Target, an acylphosphatase from an Elusimicrobiota bacterium: MDKIIIKIYGRVQGIGYRWFIYEIAQKYSLCGWVQNMDDGSVECGVKGLGDDINKFIDEIKKNYILAVVENIEIIKAENVEFPENFIIRR

Starting antibody Fv: VH: EVQLVESGGGLVQPGGSLRLSCAASGFDFDRSNIHWVRQAPGKGLEWVAYIEPDSGVTSYADSVKGRFTISADTSKNTAYLQMNSLRAEDTAVYYCARNYFGFDRATGTVGGLPMDYWGQGTLVTVSS VL: DIQMTQSPSSLSASVGDRVTITCRASQSIKDVLAWYQQKPGKAPKLLIYSASTLQSGVPSRFSGSRSGTDFTLTISSLQPEDFATYYCQQAIGAPLTFGQGTKVEIK

Predicted starting complex, target first:
Amino acid sequence: MDKIIIKIYGRVQGIGYRWFIYEIAQKYSLCGWVQNMDDGSVECGVKGLGDDINKFIDEIKKNYILAVVENIEIIKAENVEFPENFIIRR
Amino acid sequence: EVQLVESGGGLVQPGGSLRLSCAASGFDFDRSNIHWVRQAPGKGLEWVAYIEPDSGVTSYADSVKGRFTISADTSKNTAYLQMNSLRAEDTAVYYCARNYFGFDRATGTVGGLPMDYWGQGTLVTVSS
Amino acid sequence: DIQMTQSPSSLSASVGDRVTITCRASQSIKDVLAWYQQKPGKAPKLLIYSASTLQSGVPSRFSGSRSGTDFTLTISSLQPEDFATYYCQQAIGAPLTFGQGTKVEIK
């Protein structure tokens, strides 16, 4: 089980993107969260199998027609508590 | 059954204020955007503002920025439009409408954000 | 801001006619366009979203298509209940914008 935090920059808030990310996380059985950040970015933490996480990243970058993803930062999250499900934070 | 019900319209003098309400039911209010769209008598549709109730993200048309404030109370499933410094050109029927953040399995993507349900509208008249 | 130019502004047609209404976006909106029907004194009703996807409960005589930034609403066989004003709307970004409307009158 891998744990990462993904910071997503661009035109990504107020367009239902957190709900899209939630649905993709369910598709790959990932635990974690997604949250709008005050700087206009979206942060998500994911815990799951490495291959599933890679597929998740690819889908969230490419497959939401309203999002304009300009940049992604990925950080290993070894010391971060993860929920047992996937949740949307405000 | 999805419902949106506007209220709070009426007659007001220029420079006055009015607060509109949009009471929502039959869907997950936090999984939506709520829009206000207005229609002046004999004219077309003009988007006014939206809010994402879950996050508080808002956006406004230039014609209302600084005068109108959209808000939501998720505990009441209600959105509001506070209208200040009203002008004659604000005279219109005001509709609330929703986008819903659904996942369309048939297309394999989340669909666009259409306004799939609208309220009946509430009339605002700004006149001396 | 994205302008939506809709044509014609009005038309008259007979029951059974094929009716087309066009809408052009001033820049790319991909396929993120909706069509609405509005009858006098009523709220708009969603007909088509994502340019060509028919909303549930809408008769199959309505269809939509896209070519680049040009969008078309077609009513294959006009019915008396189709007397209404039709609006296109881009939903790709705020400010959301509507075409000016097309009034369809039944002869």

The site combined a helical face of the target, bearing R18, W19, F20 and E23, with the loops around G14 and I65. The antibody's heavy chain (HC) covered the helix and the G14 loop, while its light chain (LC) reached I65, L66 and R11. Residues are numbered sequentially along each chain, and those labelled HC or LC are the antibody's.

All structures and binding effects described here came from computer models, not experiments. Each candidate was built from the best design so far, called the template, and compared with it.

## Candidate 1: HC 31 and 53

HC R31K changed an arginine that lay against target W19 and formed a salt bridge with E23. HC P53G replaced a proline whose backbone hydrogen-bonded to target R90.

The candidate ranked far lower and could not be docked reliably. Lysine keeps the charge but lacks arginine's flat guanidinium group, and glycine loosens a loop; either may have mattered.

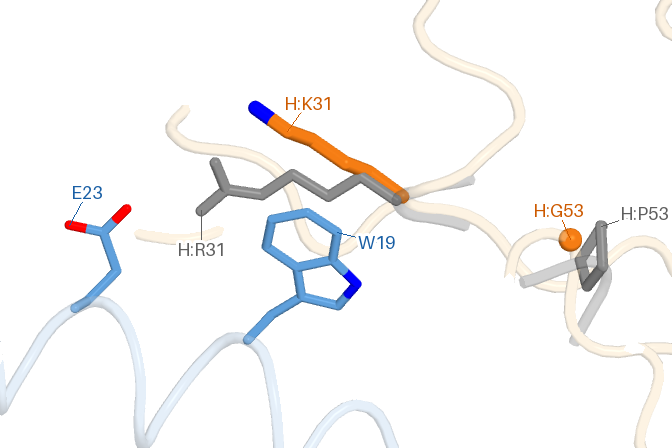
HC R31K and P53G near target W19 and E23, with old side chains gray, new ones orange and target residues blue. These views use one predicted model apiece and draw its polar contacts as dashes; the text follows the consensus of the predictions, so the two can differ.

## Candidate 2: HC 101 and LC 91

HC F101A removed a ring resting on target I15, G16 and W19, while LC A91G trimmed a residue that only grazed L66.

Predicted binding was far weaker, with no dependable model of the complex. Loss of the ring's broad nonpolar surface seemed the likelier cause.

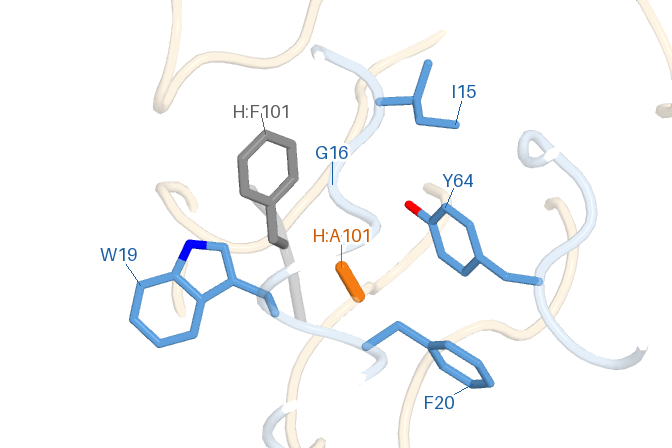
HC F101A beside target I15, G16 and W19.

## Candidate 3: HC 53 and 105

HC P53A revisited the proline bonded to target R90. HC R105W replaced an arginine with no lasting target contact.

This pair scored above the template and succeeded it. HC W105 settled against target E23 and K27, and HC E52 gained a hydrogen bond to the G16 backbone, though HC A53 lost touch with R90. The indole plausibly helped by covering the aliphatic stems of those charged helix residues.

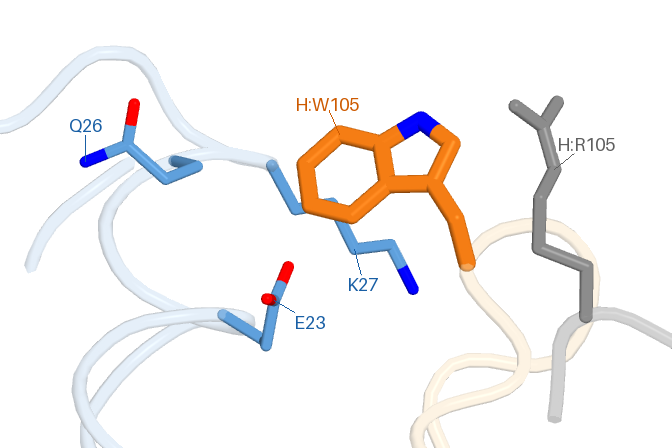
HC R105W with target E23, Q26 and K27.

## Candidate 4: HC 103 and 110

HC F103L altered a ring lying on target F20 and E23, and HC V110I enlarged a residue against Y64.

The result was predicted to bind worse. HC I110 still met Y64, but HC L103 retained only E23, suggesting that leucine could not span the helix face as the ring had.

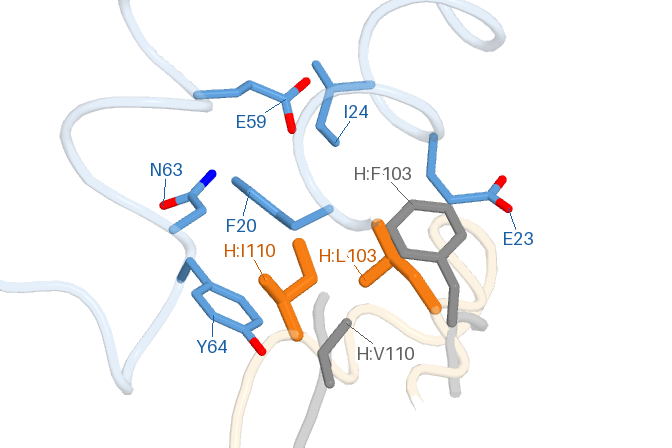
HC F103L and V110I near target F20, E23 and Y64.

## Candidate 5: HC 101 and LC 93

HC F101S put a small polar group in place of the ring on target I15, G16 and W19. LC G93R added a long side chain where glycine had brushed R11.

The candidate scored far below the template, and its placement was uncertain. Serine probably left the nonpolar patch uncovered, and the new arginine may also have repelled R11.

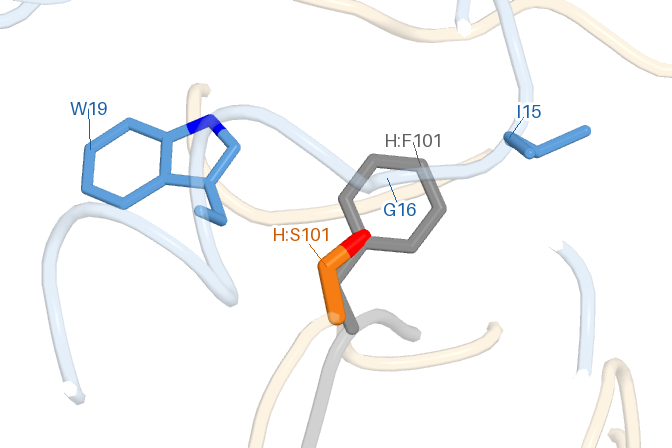
HC F101S facing target I15, G16 and W19.

## Candidate 6: LC 30 and 92

LC K30S shortened a lysine that leaned on target I65 and hydrogen-bonded to its backbone. LC I92Y changed a residue whose own backbone bonded to R11.

Predicted binding became much weaker, and no trustworthy arrangement emerged. Serine may have been too short to reach I65, but the tyrosine's share could not be separated.

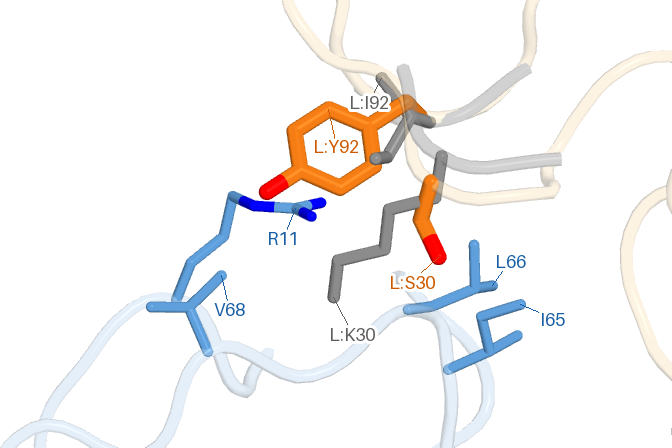
LC K30S and I92Y near target R11, I65 and L66.

## Candidate 7: HC 31 and 108

HC R31Y replaced the arginine engaging target W19 and E23. HC G108P stiffened the third heavy-chain binding loop, CDR-H3, where it skimmed F20 and I24.

The pair ranked far lower and yielded no credible complex. Tyrosine cannot form the salt bridge, and proline may have distorted the loop.

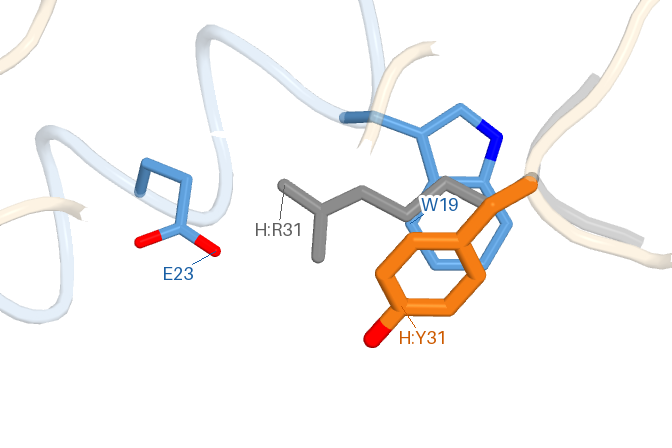
HC R31Y beside target W19 and E23.

## Candidate 8: HC 57 and 99

HC V57I extended a side chain resting on target G14. HC N99Q lengthened one without a consistent target contact.

Predicted binding was stronger, and both swaps entered the template. HC I57 covered Q13 as well as G14, while HC Q99 just reached L66. A fuller fit against the target loop was a plausible reason, although neither swap was tested alone.

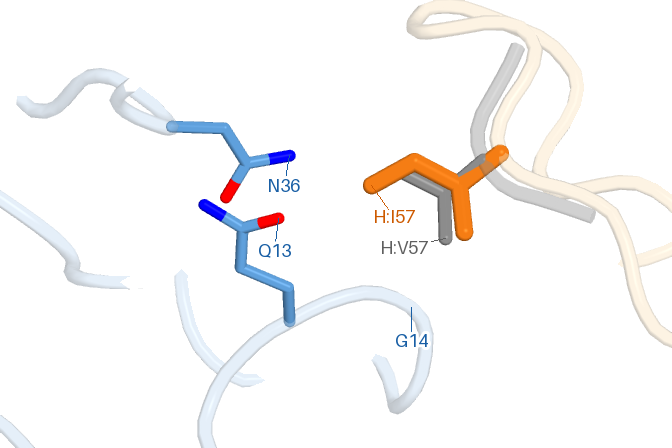
HC V57I with target Q13, G14 and N36.

## Candidate 9: HC 54 and 57

HC D54Y replaced a salt-bridge partner of target R18, and HC I57Q made the residue on Q13 and G14 polar.

The candidate was predicted to bind far worse, despite new contacts. HC Y54 reached W19, I88 and R90, and HC Q57 hydrogen-bonded to Q13 and N36. These apparently could not repay the lost salt bridge and the loss of packing on G14 and I65.

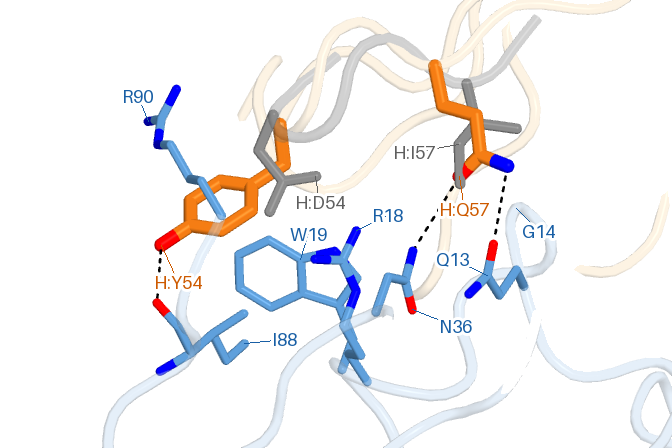
HC D54Y and I57Q among target Q13, G14, R18, I88 and R90.

## Candidate 10: HC 103 and 114

HC F103Y added a hydroxyl and HC P114E an acid, both at positions without persistent target contacts in this template.

The ranking was essentially unchanged, so the template stayed. HC Y103 met target E23 and LC V32 met L66, while HC E114 remained unengaged. Both swaps seemed tolerated, unless their effects cancelled.

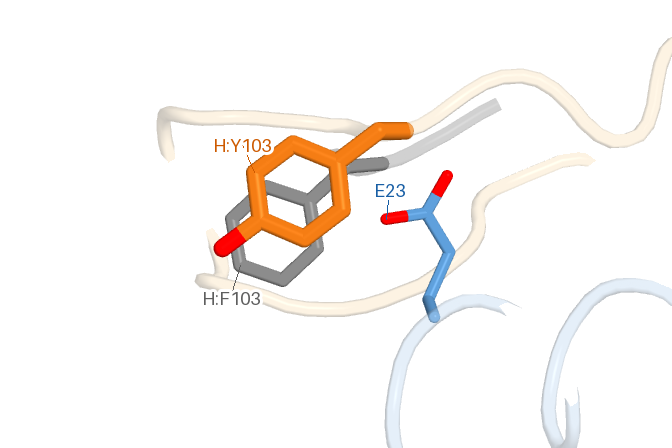
HC F103Y next to target E23.

## Candidate 11: HC 55 and LC 31

HC S55Q enlarged a serine on the fringe of target R18, N36 and R90. LC D31L replaced an aspartate in glancing contact with I65.

This candidate ranked lower. Yet HC Q55 lay against R18 and hydrogen-bonded to N36, LC L31 rested on I65, and HC D54 gained a salt bridge with R90. The contacts did not explain the decline.

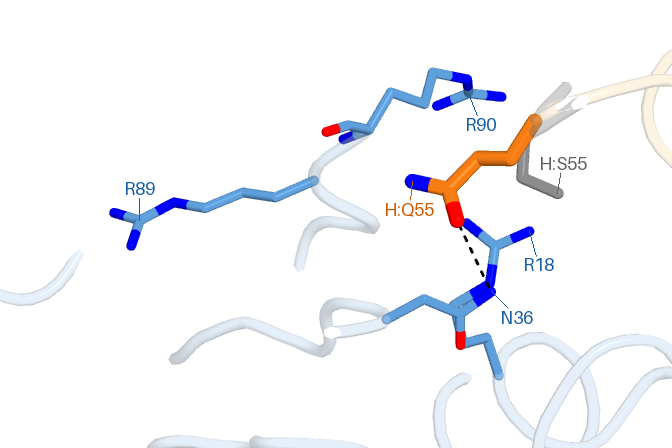
HC S55Q near target R18, N36 and R90.

## Candidate 12: HC 110 and 114

HC V110P replaced a valine that now touched target F20, E23 and Y64. It came with HC P114E, at a position making no stable contact.

The design was predicted to bind better and became the template. HC P110 sat against F20 and Y64, HC F103 engaged F20, E23 and I24, and HC E114 stayed unengaged. The new proline may have shaped CDR-H3 to seat HC F103 on the helix, though the partner swap could have contributed.

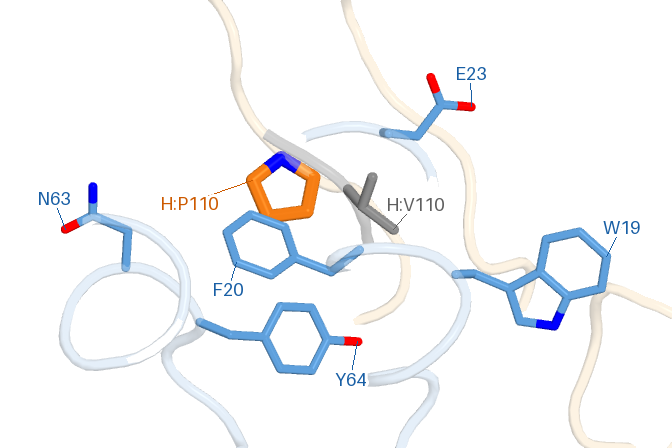
HC V110P with target F20, E23 and Y64.

## Candidate 13: HC 110 and LC 30

HC P110V restored valine in place of the proline on target F20 and Y64. LC K30L removed the charge from the residue on I65.

It scored far below the template. LC L30 kept I65, but HC V110 traded Y64 for E23, HC F103 left F20 and I24, and HC W105 lost a hydrogen bond it had with E23. This fitted a loop-organizing role for proline, without clearing the LC swap.

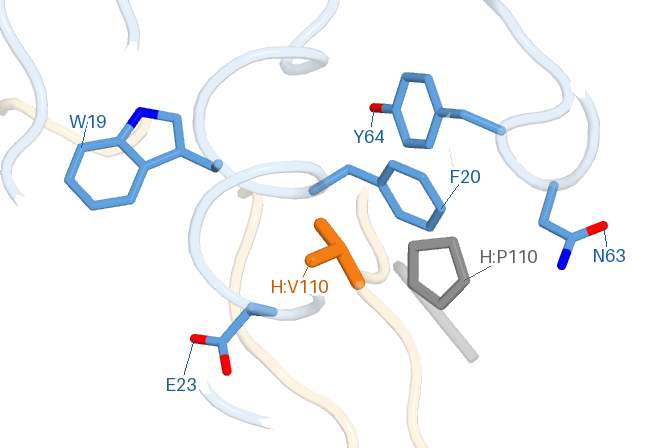
HC P110V near target F20, E23 and Y64.

## Candidate 14: HC 54 and 105

HC D54W replaced the acid paired with target R18. HC W105N removed the indole that covered E23, Q26 and K27 and hydrogen-bonded to E23.

Predicted binding was far weaker. HC W54 contacted R90 instead of R18, HC N105 scarcely reached E23, and HC F103 lost I24. Both the missing charge pair and the uncovered helix probably hurt.

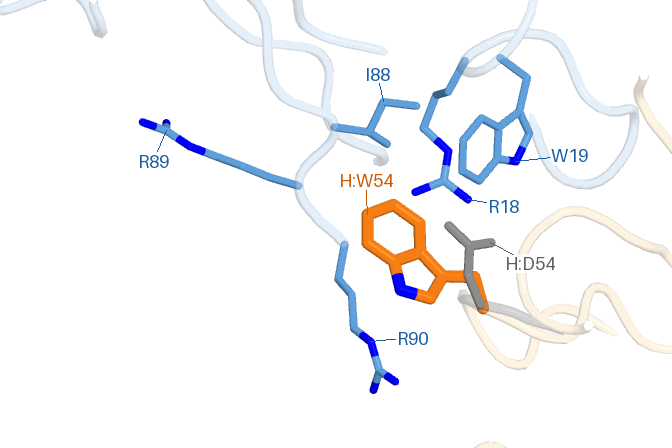
HC D54W among target R18, W19 and R90.

## Candidate 15: HC 101 and 113

HC F101L exchanged the ring on target I15, G16 and W19 for a branched chain. HC L113M changed a leucine against I65 and L66.

The pair ranked lower. HC L101 lost I15, HC M113 lost I65, and hydrogen bonds from HC N33 to G14 and HC W105 to E23 disappeared. Shape seemed to matter as well as hydrophobicity.

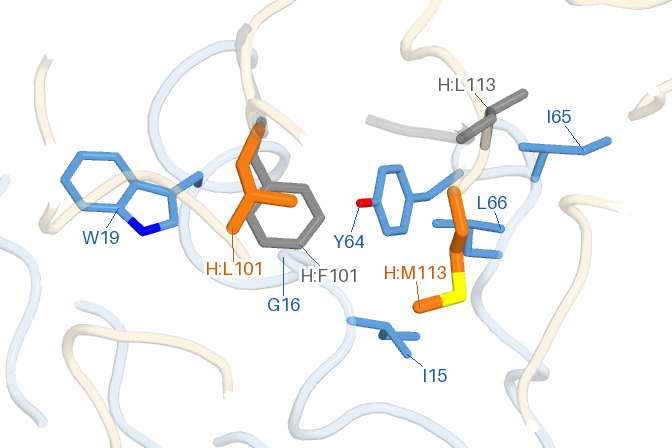
HC F101L and L113M with target I15, W19, I65 and L66.

## Candidate 16: HC 33 and 52

HC N33D charged a residue hydrogen-bonded to the target G14 backbone. HC E52D shortened a glutamate that touched G14, bonded to the G16 backbone and paired with R18.

The candidate was predicted to bind much worse. Those polar links vanished, although HC D54 gained a salt bridge with R90. HC D33 lacked asparagine's amide donor, and HC D52 was probably too short.

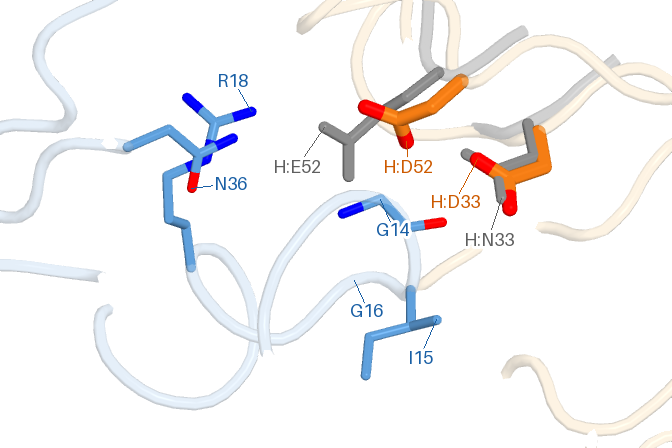
HC N33D and E52D near target G14, G16 and R18.

## Candidate 17: HC 101 and LC 92

HC F101L again replaced the ring on target I15, G16 and W19, now alongside LC I92Y at the backbone link to R11.

This design ranked far lower. LC Y92 kept that link, but HC L101 again missed I15, while HC F103 lost I24 and HC L113 lost I65. Leucine probably underfilled the patch, and tyrosine may have added to the cost.

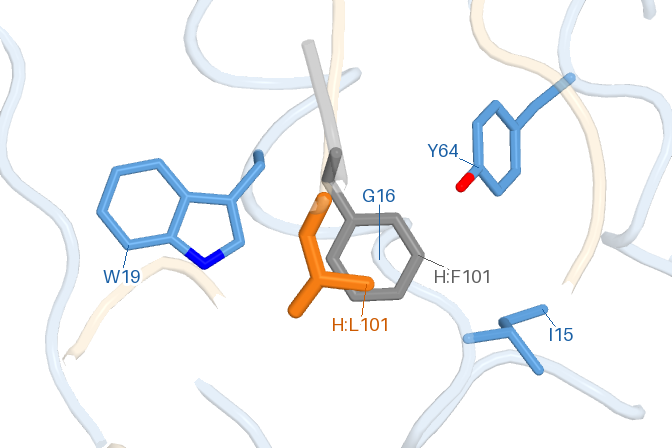
HC F101L beside target I15, G16 and W19.

## The resulting design

Candidate 12 was the best overall, carrying HC P53A, V57I, N99Q, R105W, V110P and P114E. It ranked far above the start, and its interface was modelled with confidence.

Final sequence: VH: EVQLVESGGGLVQPGGSLRLSCAASGFDFDRSNIHWVRQAPGKGLEWVAYIEADSGITSYADSVKGRFTISADTSKNTAYLQMNSLRAEDTAVYYCARQYFGFDWATGTPGGLEMDYWGQGTLVTVSS VL: DIQMTQSPSSLSASVGDRVTITCRASQSIKDVLAWYQQKPGKAPKLLIYSASTLQSGVPSRFSGSRSGTDFTLTISSLQPEDFATYYCQQAIGAPLTFGQGTKVEIK

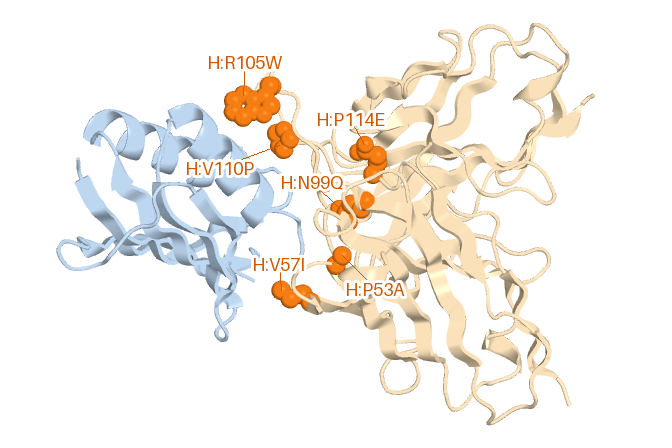
The final complex, with the target pale blue, the antibody pale orange and side chains differing from the start as orange spheres.

Because swaps came in pairs, individual preferences remained inferences. The predictions favored aromatic coverage of the target helix and adjoining loop: HC F101 on I15, G16 and W19, HC F103 on F20, E23 and I24, and HC W105 on E23, Q26 and K27. Nonpolar partners completed the fit, with HC P110 on F20 and Y64, HC L113 on I65 and L66, and HC I57 on Q13 and G14.

They also favored precisely placed polar groups: HC E52 and D54 for target R18, HC R31 for E23, and HC N33 and Y50 for the G14 backbone. At the edge, LC K30 and V32 held I65, and the LC 92 backbone bonded to R11. The changes to avoid were shrinking the aromatic rings, shortening or replacing the acids facing R18, and giving up established charge pairs for bulkier side chains.